Engineer: The target is a DUF2285 domain-containing protein from Sphingomonadales: MIAVERRAPEGDVVVDYDRRHLTLYAALLAAADAGRAWQDAATSLMRLDVTERDAEACWRSHLERARWIVGDGLGIAIDAFNARRPEIKVE

The starting antibody Fv, numbered sequentially along each chain: VH: EVQLVQSGAEVKKPGESLKISCKGSGYTFTDSGIGWVRQMPGKGLEWMGDIYPDNSDTYYSEKFKVQVTISADKSISTAYLQWSSLKASDTAMYYCARVDEDGGYSLDYWGQGTLVTVSS VL: DIVMTQTPLSLSVTPGQPASISCRSSQSFSGLIFSRLLHWYLQKPGQSPQLLIYELSKRFEGVPDRFSGSGSGTDFTLKISRVEAEDVGVYYCMQGMEFKYTFGQGTKVEIK

Folding the sequences together gives this model.
């Protein structure tokens, strides 16, 4: 998994971080819907040390970002993911 | 061009160790993950695990996580799959593939495969 | 783990006719966005698998436009508008949710 930043992106624009962490967002939403404790989700899905003071905030910011993407941000996310990304070739 | 070149076929006996390799070229090796996929004779594809060489983060299928070790040496753009003690049931084709995190974690380029035969 | 179930497991098609392959997940891909974690691969006889469709519906470089992917929720479909001889092989769907990626069982496509 690509490195998880201390806080998920904010604002109403889908960025490269969101595209690269889409599987994490899906997993966090599934864990929350299943009623899993945040400590379990943060440890197993994000590899956080839940005894660190920042761990809950890190987990919460990513879950909130995931909720925005499937909720209020859905139209923006659909447009971002439908945009073609050209293959970059190294020559 | 993006290429993944795997080490050659192996014939082994049960209990022997083995390390097979996958060398990436034509792209920045640390920008993408490398996944390993097993195909048993006459069967479908099974994801075994992947590694992200930039930070060595490694993820395993539950089925394989105690059976194999996945590693990488980014200085030579190479990922590895290894067994400490092979079983006859490890006889299969093993593919590596590049993981495109920006493309939904799709496996966009594949190695040629390494046939591993384990027989008593 | 999310189980991906393909139907049919085997398909014989007259050249030039359409083909359709279904992939069903044991768990809903909540929202259209997460359906972008679904991909299709083709393994031609004697070859390595190759990426065909990624992010639900995007054709990989070099893939002809007779291939299309669609779906949402639990149901996903790969369509070939006109099957050609070079299309024979085994087609696999794969899901990328929850870090434990799984393939469907494969659908073997043959020309009759």
């Amino acid at each position: 998994m690509i490195a998880v930043e201390r806080r998920a992106p904010e604002g109403d624009v889908v960025v490269d971080y969101d595209r690269r962490h889409l599987t994490l967002y899906a997993a966090l939403l599934a864990a929350a819907d299943a009623g899993r404790a945040w400590q379990d989700a943060a440890t197993s899905l994000m590899r956080l040390d839940v005894t660190e003071r920042d761990a809950e905030a890190c987990w919460r910011s990513h879950l909130e970002r995931a909720r925005w993407i499937v909720g209020d941000g859905l139209g923006i996310a659909i447009d971002a993911f439908n945009a073609r990304r050209p293959e970059i070739k190294v020559e | 061009e993006v290429q993944l070149v795997q080490s050659g076929a192996e014939v082994k006996k049960p209990g022997e160790s083995l390390k097979i390799s996958c060398k990436g070229s034509g792209y920045t090796f640390t920008d993408s993950g490398i996944g390993w996929v097993r195909q048993m004779p006459g069967k479908g594809l099974e994801w075994m695990g992947d590694i992200y060489p930039d930070n060595s983060d490694t993820y395993y299928s539950e089925k394989f996580k105690v059976q194999v070790t996945i590693s990488a040496d980014k200085s030579i753009s190479t990922a590895y799959l290894q067994w400490s003690s092979l079983k006859a049931s490890d006889t299969a084709m093993y593919y590596c593939a590049r993981v495109d995190e920006d493309g939904g974690y799709s496996l966009d380029y594949w190695g040629q495969g390494t046939l591993v035969t384990v027989s008593s | 783990d999310i189980v991906m179930t393909q139907t049919p497991l085997s398909l014989s098609v007259t050249p030039g006719q359409p083909a359709s392959i279904s992939c069903r997940s044991s768990q809903s891909f909540s929202g259209l966005i997460f359906s972008r974690l679904l991909h299709w691969y083709l393994q031609k006889p004697g070859q390595s698998p190759q990426l065909l469709i990624y992010e639900l519906s995007k054709r990989f470089e070099g893939v002809p436009d007779r291939f299309s992917g669609s779906g949402s929720g639990t149901d996903f479909t790969l369509k070939i508008s006109r099957v050609e001889a070079e299309d024979v092989g085994v087609y696999y769907c794969m899901q990328g949710m929850e870090f434990k990626y799984t393939f469907g069982q494969g659908t073997k496509v043959e020309i009759k």

What does the site look like?

Analyst: VL loops lie against target helices, including L22, T23, V70 and F81, while VH loops reach target M1, I2, R20, R47 and R85. All structures and binding changes here are computed, not measured.

Engineer: The first step is VL G31H, where the glycine makes no consistent contact. What happens?

Analyst: Predicted affinity increases, making this the best design so far. Histidine rests against target V70, probably adding buried surface, though VL L37 and E98 lose contacts.

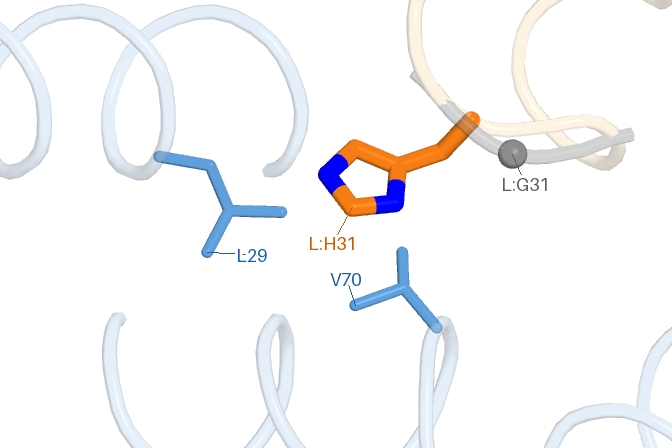
VL G31H near target L29 and V70, with the old side chain gray, the new orange and target residues blue. Dashes in these pictures mark polar contacts in a single prediction; the text goes by what most predictions agree on, which may be fewer bonds.

Engineer: Building on that, VL F34R + K58H? F34 touches target L22, Y25, A26, L29 and V70; K58 hydrogen-bonds to target F81's backbone, touches N82 and sits near like-charged R19.

Analyst: The pair is predicted to be severely damaging and is dropped. No reliable binding arrangement emerges. Burying a charge in that hydrophobic patch is a plausible cause, though this step cannot separate the swaps.

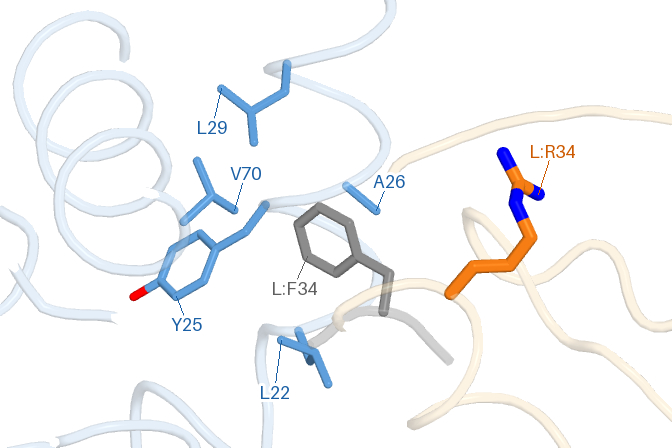
VL F34R overlaid on the earlier pose, with target L22, Y25, A26, L29 and V70.

Engineer: And VH Y105L? The tyrosine touches target T23 and hydrogen-bonds to R20's backbone.

Analyst: It is predicted to be tolerated, without gain, so tyrosine stays. Leucine touches target I2 and T23, perhaps offsetting the lost bond.

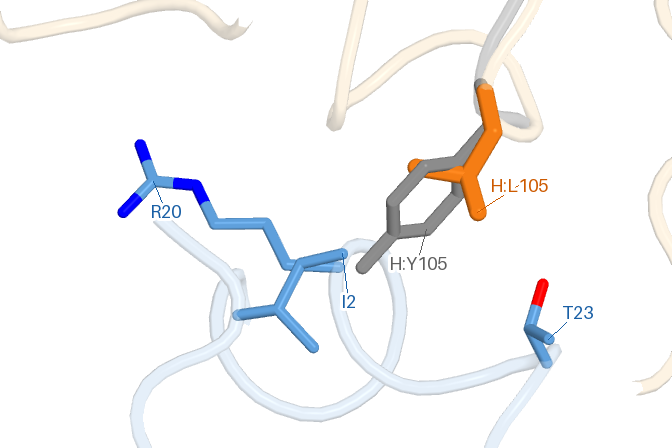
VH Y105L with target I2, R20 and T23.

Engineer: What about VL K58R + M97L? The lysine bonds to target F81's backbone; the methionine grazes target T23 and A26.

Analyst: This is predicted to bind better, and both carry forward. Arginine keeps the bond without crowding target R19, while leucine remains peripheral. Reduced repulsion may help, but neither swap is tested alone.

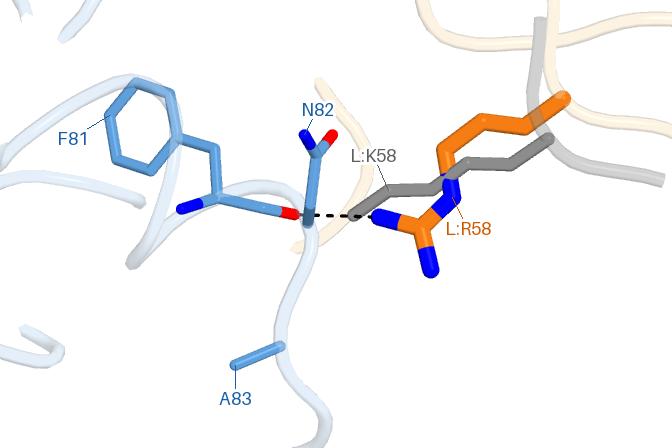
VL K58R with target F81, N82 and A83.

Engineer: Next, VH E101D + D102E? Both old residues touch target R20, and D102 forms salt bridges with R20 and R85.

Analyst: The pair is predicted to stabilize the complex and is kept. D101 now pairs with target R20, and E102 with target R84, despite nearing acidic D16. VL R58 also bonds to R84's backbone. Net charge is unchanged, so placement of the acids probably matters.

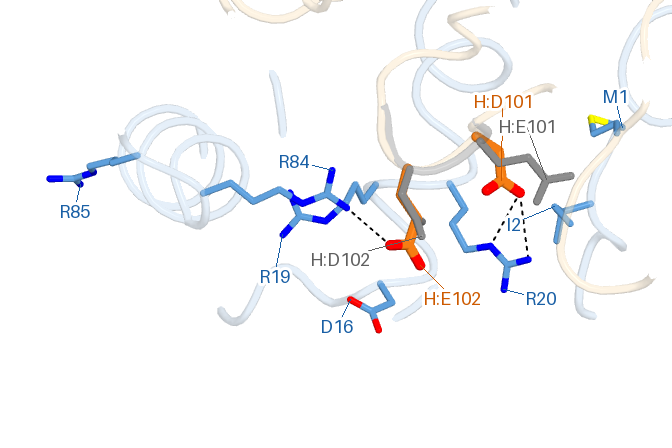
VH E101D + D102E with target residues including D16, R20, R84 and R85.

Engineer: How about VL R36F + L37F? R36 lies against target F81 and hydrogen-bonds to its backbone and to N82; L37 touches target L22.

Analyst: Predicted affinity decreases sharply, so neither stays. F36 still touches target F81, and F37 meets L22 and T23, but both hydrogen bonds vanish and VL F34 loses target Y25. Lost bonding or crowding could be responsible.

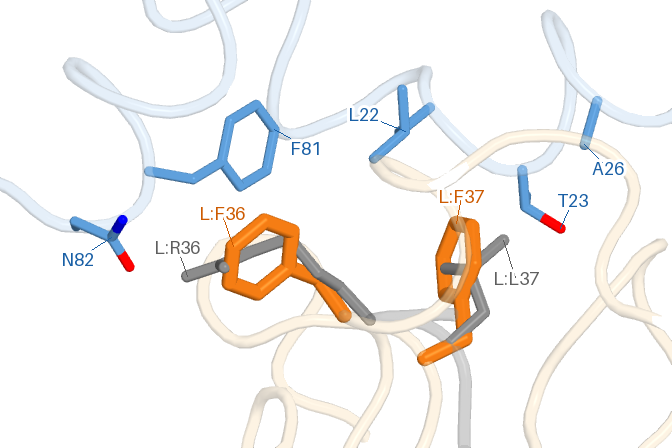
VL R36F + L37F with target L22, T23, A26, F81 and N82.

Engineer: And VH E102W + VL E55I? E102 touches target R20 and pairs with R84; E55 only brushes target F81.

Analyst: This is predicted to bind worse and is set aside. Tryptophan spreads across target D16, R19, R20, R84 and R85, while isoleucine adds little. The R84 salt bridge and VL R58's backbone bonds disappear. Removing acids beside an arginine-rich surface may outweigh the added contact.

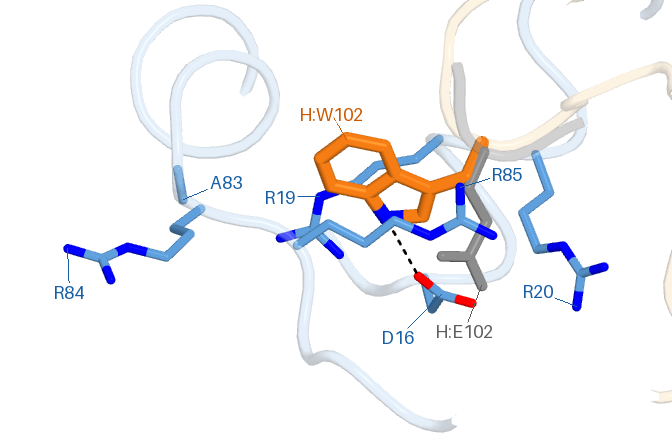
VH E102W with target residues including D16, R19, R20, R84 and R85.

Engineer: What of VH N55S + D57F? N55 skims target M1 and A3, and D57 forms a salt bridge with target R47.

Analyst: Predicted affinity is essentially unchanged, and neither is adopted. Serine makes no lasting contact, while phenylalanine meets target I2 and A3, possibly trading charge pairing for hydrophobic contact.

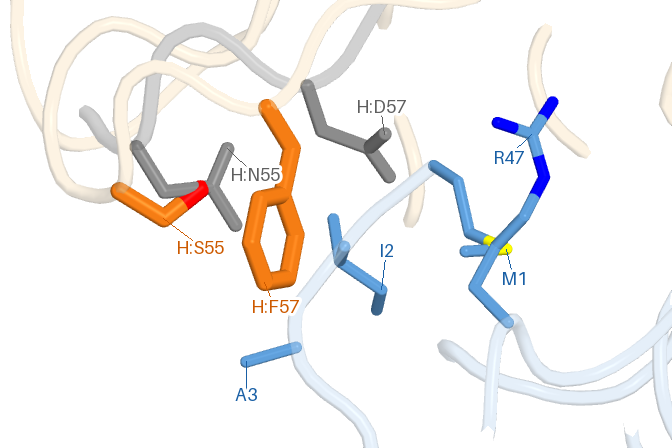
VH N55S + D57F with target M1, I2, A3 and R47.

Engineer: Then VL H31M + R58S? H31 touches target V70, and R58 bonds to the backbone of target F81 and R84.

Analyst: The pair is predicted to destabilize the complex and is discarded. Methionine still reaches V70, but serine loses touch with the target, and VH E102 loses its R84 salt bridge. Those polar losses are a likely cause, though methionine could contribute.

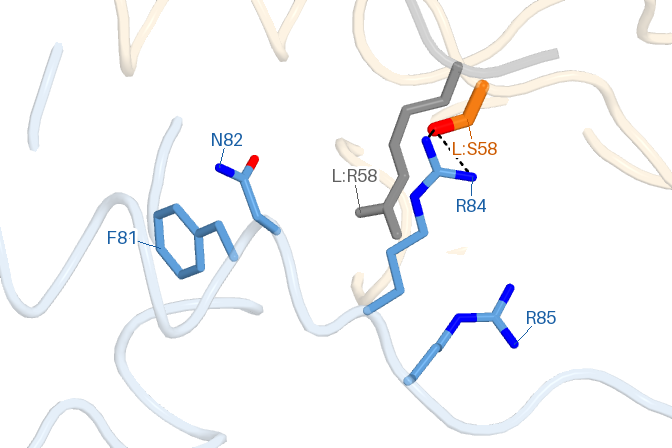
VL R58S with target F81, N82, R84 and R85.

Engineer: What happens with VL R36S + G96D? R36 engages target F81 and N82, and G96 makes a backbone hydrogen bond with target T23.

Analyst: This is predicted to bind far worse and is rejected. With no dependable structure, contacts cannot explain it; either shortening the arginine or adding an acid might be responsible.

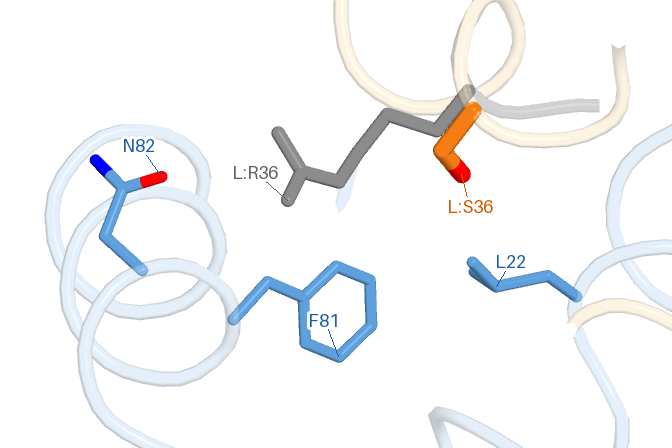
VL R36S with target L22, F81 and N82.

Engineer: And VL G96Q alone, at that same glycine bonded to target T23?

Analyst: It is predicted to be tolerated but no better, so glycine remains. Glutamine preserves the backbone bond and adds a hydrogen bond and packing with T23. The cost of burying a flexible polar side chain may cancel the benefit.

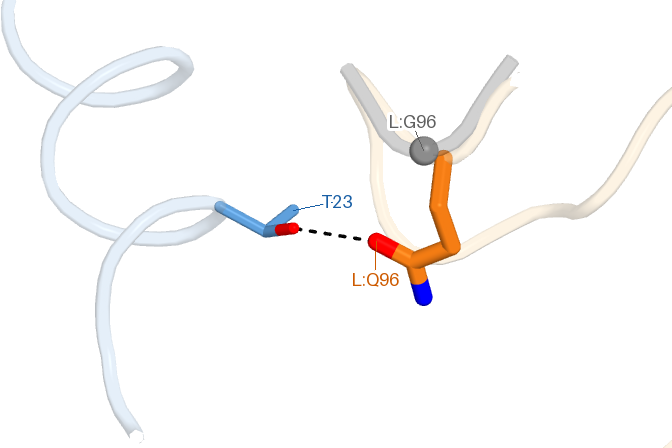
VL G96Q with target T23.

Engineer: How about VH N55Y + VL Q27I? N55 lightly touches target M1 and A3; Q27 has no regular partner.

Analyst: Predicted affinity decreases, and both are dropped. Tyrosine meets target A3, while isoleucine stays out of contact. Elsewhere, VH E102 leaves target R84 and replaces VH D101 as R20's salt-bridge partner. The local contacts do not explain the decline.

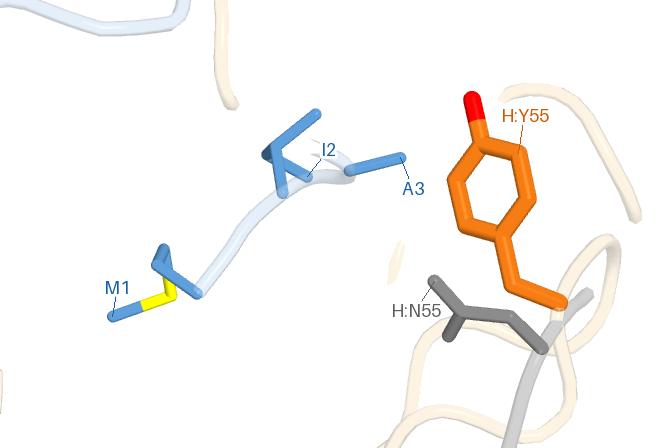
VH N55Y with target M1, I2 and A3.

Engineer: What about reverting with VH E102D + VL H31G? E102 touches target R20 and pairs with R84; H31 rests on target V70.

Analyst: That is predicted to be damaging, so E102 and H31 stay. Aspartate retains both contacts, but glycine hardly reaches V70. Together with the first step, this suggests the histidine's packing matters.

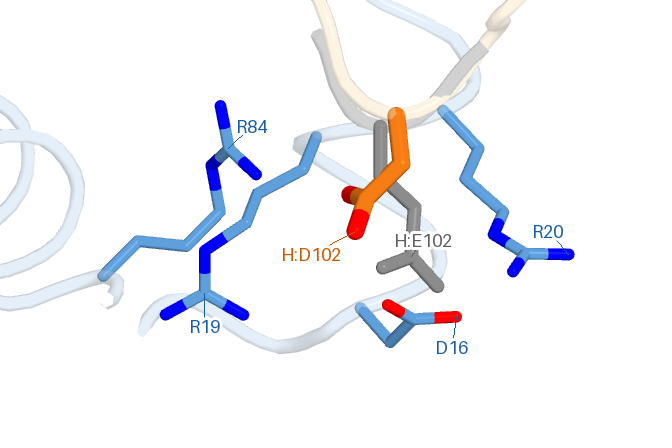
VH E102D with target D16, R19, R20 and R84.

Engineer: And VL F34V? The ring sits among target L22, Y25, A26, L29 and V70.

Analyst: It is predicted to bind worse, so phenylalanine stays. Valine reaches only A26. Being hydrophobic is apparently insufficient without the size to span this patch.

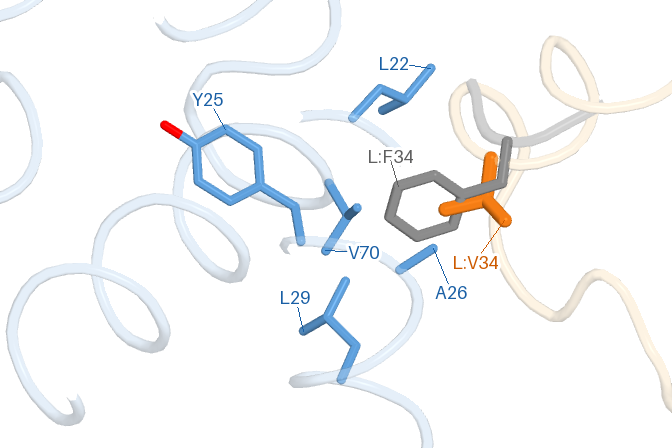
VL F34V with target L22, Y25, A26, L29 and V70.

Engineer: Next, VH T58V + VL R36Y? T58 makes a backbone bond with target R47, while R36 bonds to target F81 and N82.

Analyst: This is predicted to destabilize the complex and is not kept. Valine preserves the backbone bond. Tyrosine lies against F81 but makes neither of arginine's hydrogen bonds, so it is the likelier cause.

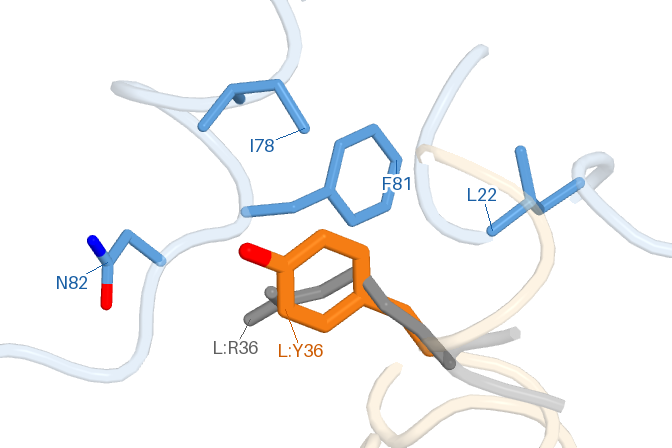
VL R36Y with target L22, I78, F81 and N82.

Engineer: What does VH G104L do? That glycine has no persistent target contact.

Analyst: It is predicted to be advantageous and joins the best design so far. Leucine settles against target R19, L22 and F81, probably filling space that glycine leaves empty. VL F99 also gains target L45, although VL R58 again sits near R19.

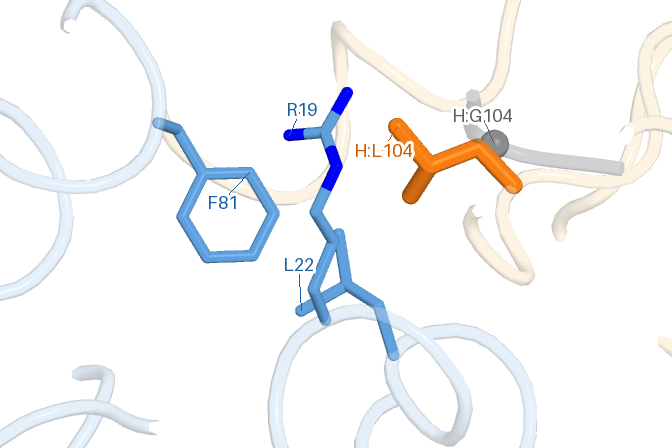
VH G104L with target R19, L22 and F81.

Engineer: From there, VL R36F + G96V? R36 touches target F81 and bonds to N82; G96 has its backbone bond with target T23.

Analyst: Predicted affinity decreases, so neither carries forward. Phenylalanine touches target F81, N82 and V90, while valine only grazes T23. Both hydrogen bonds go, and VH L104 loses target L22. The added packing seemingly cannot compensate.

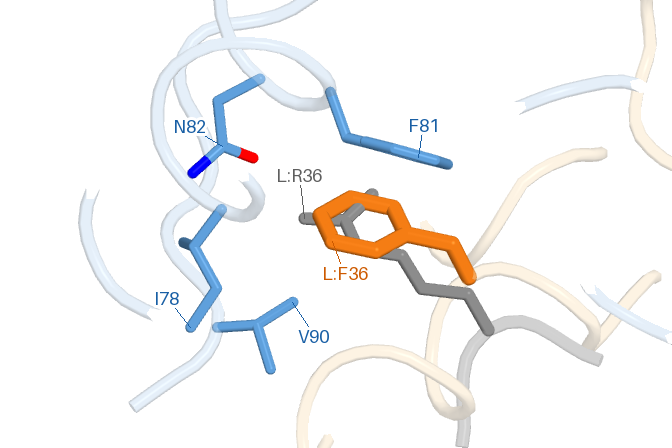
VL R36F with target I78, F81, N82 and V90.

Engineer: And VL F34R alone, replacing the ring against target L22, Y25, A26, L29 and V70?

Analyst: It is predicted to be severely damaging and is dropped. Again no credible arrangement emerges, this time without VL K58H, which supports the inference that this hydrophobic patch accommodates charge poorly.

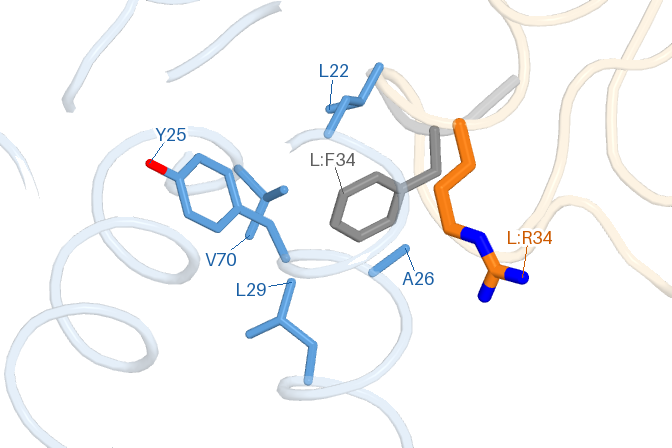
VL F34R with target L22, Y25, A26, L29 and V70.

Engineer: Which design is best overall?

Analyst: The one carrying VH E101D + D102E + G104L and VL G31H + K58R + M97L. It is predicted to bind far better than the start, with a confidently modelled interface: VH: EVQLVQSGAEVKKPGESLKISCKGSGYTFTDSGIGWVRQMPGKGLEWMGDIYPDNSDTYYSEKFKVQVTISADKSISTAYLQWSSLKASDTAMYYCARVDDEGLYSLDYWGQGTLVTVSS VL: DIVMTQTPLSLSVTPGQPASISCRSSQSFSHLIFSRLLHWYLQKPGQSPQLLIYELSRRFEGVPDRFSGSGSGTDFTLKISRVEAEDVGVYYCMQGLEFKYTFGQGTKVEIK

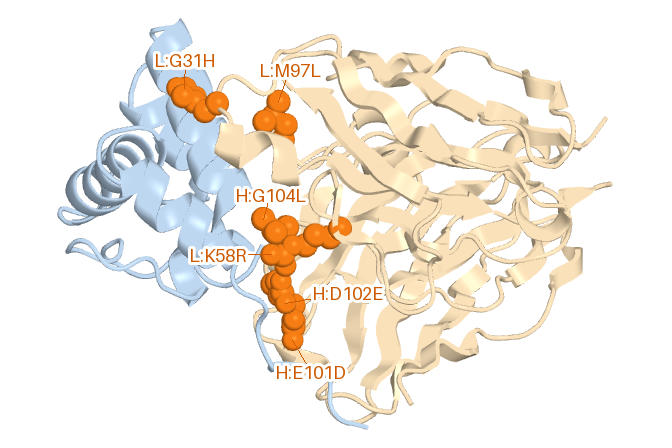
The final complex, with the target pale blue, the binder pale orange and changed side chains as orange spheres.

Engineer: So what does this target want from a binder?

Analyst: The predictions favor hydrophobic coverage of its helices: a large ring at VL 34 against target L22, Y25, A26, L29 and V70, supported by VL I33, L37 and F99. They also favor histidine at VL 31 and leucine at VH 104 over glycine.

Around that core, they favor arginines at VL 36 and 58, hydrogen-bonding around target F81 and N82, and the backbone bond between VL 96 and target T23. Acids at VH 101 and 102 suit the target's arginines, though partners shift: in the final model, VH D101 makes a backbone bond with target R20, while VH E102 and VL E55 pair with target R19.

They disfavor arginine or a small side chain at VL 34. Every design replacing VL R36 is also predicted to bind worse, although each carries another swap. Extra contact alone is a poor guide, especially when it costs hydrogen bonds or salt bridges.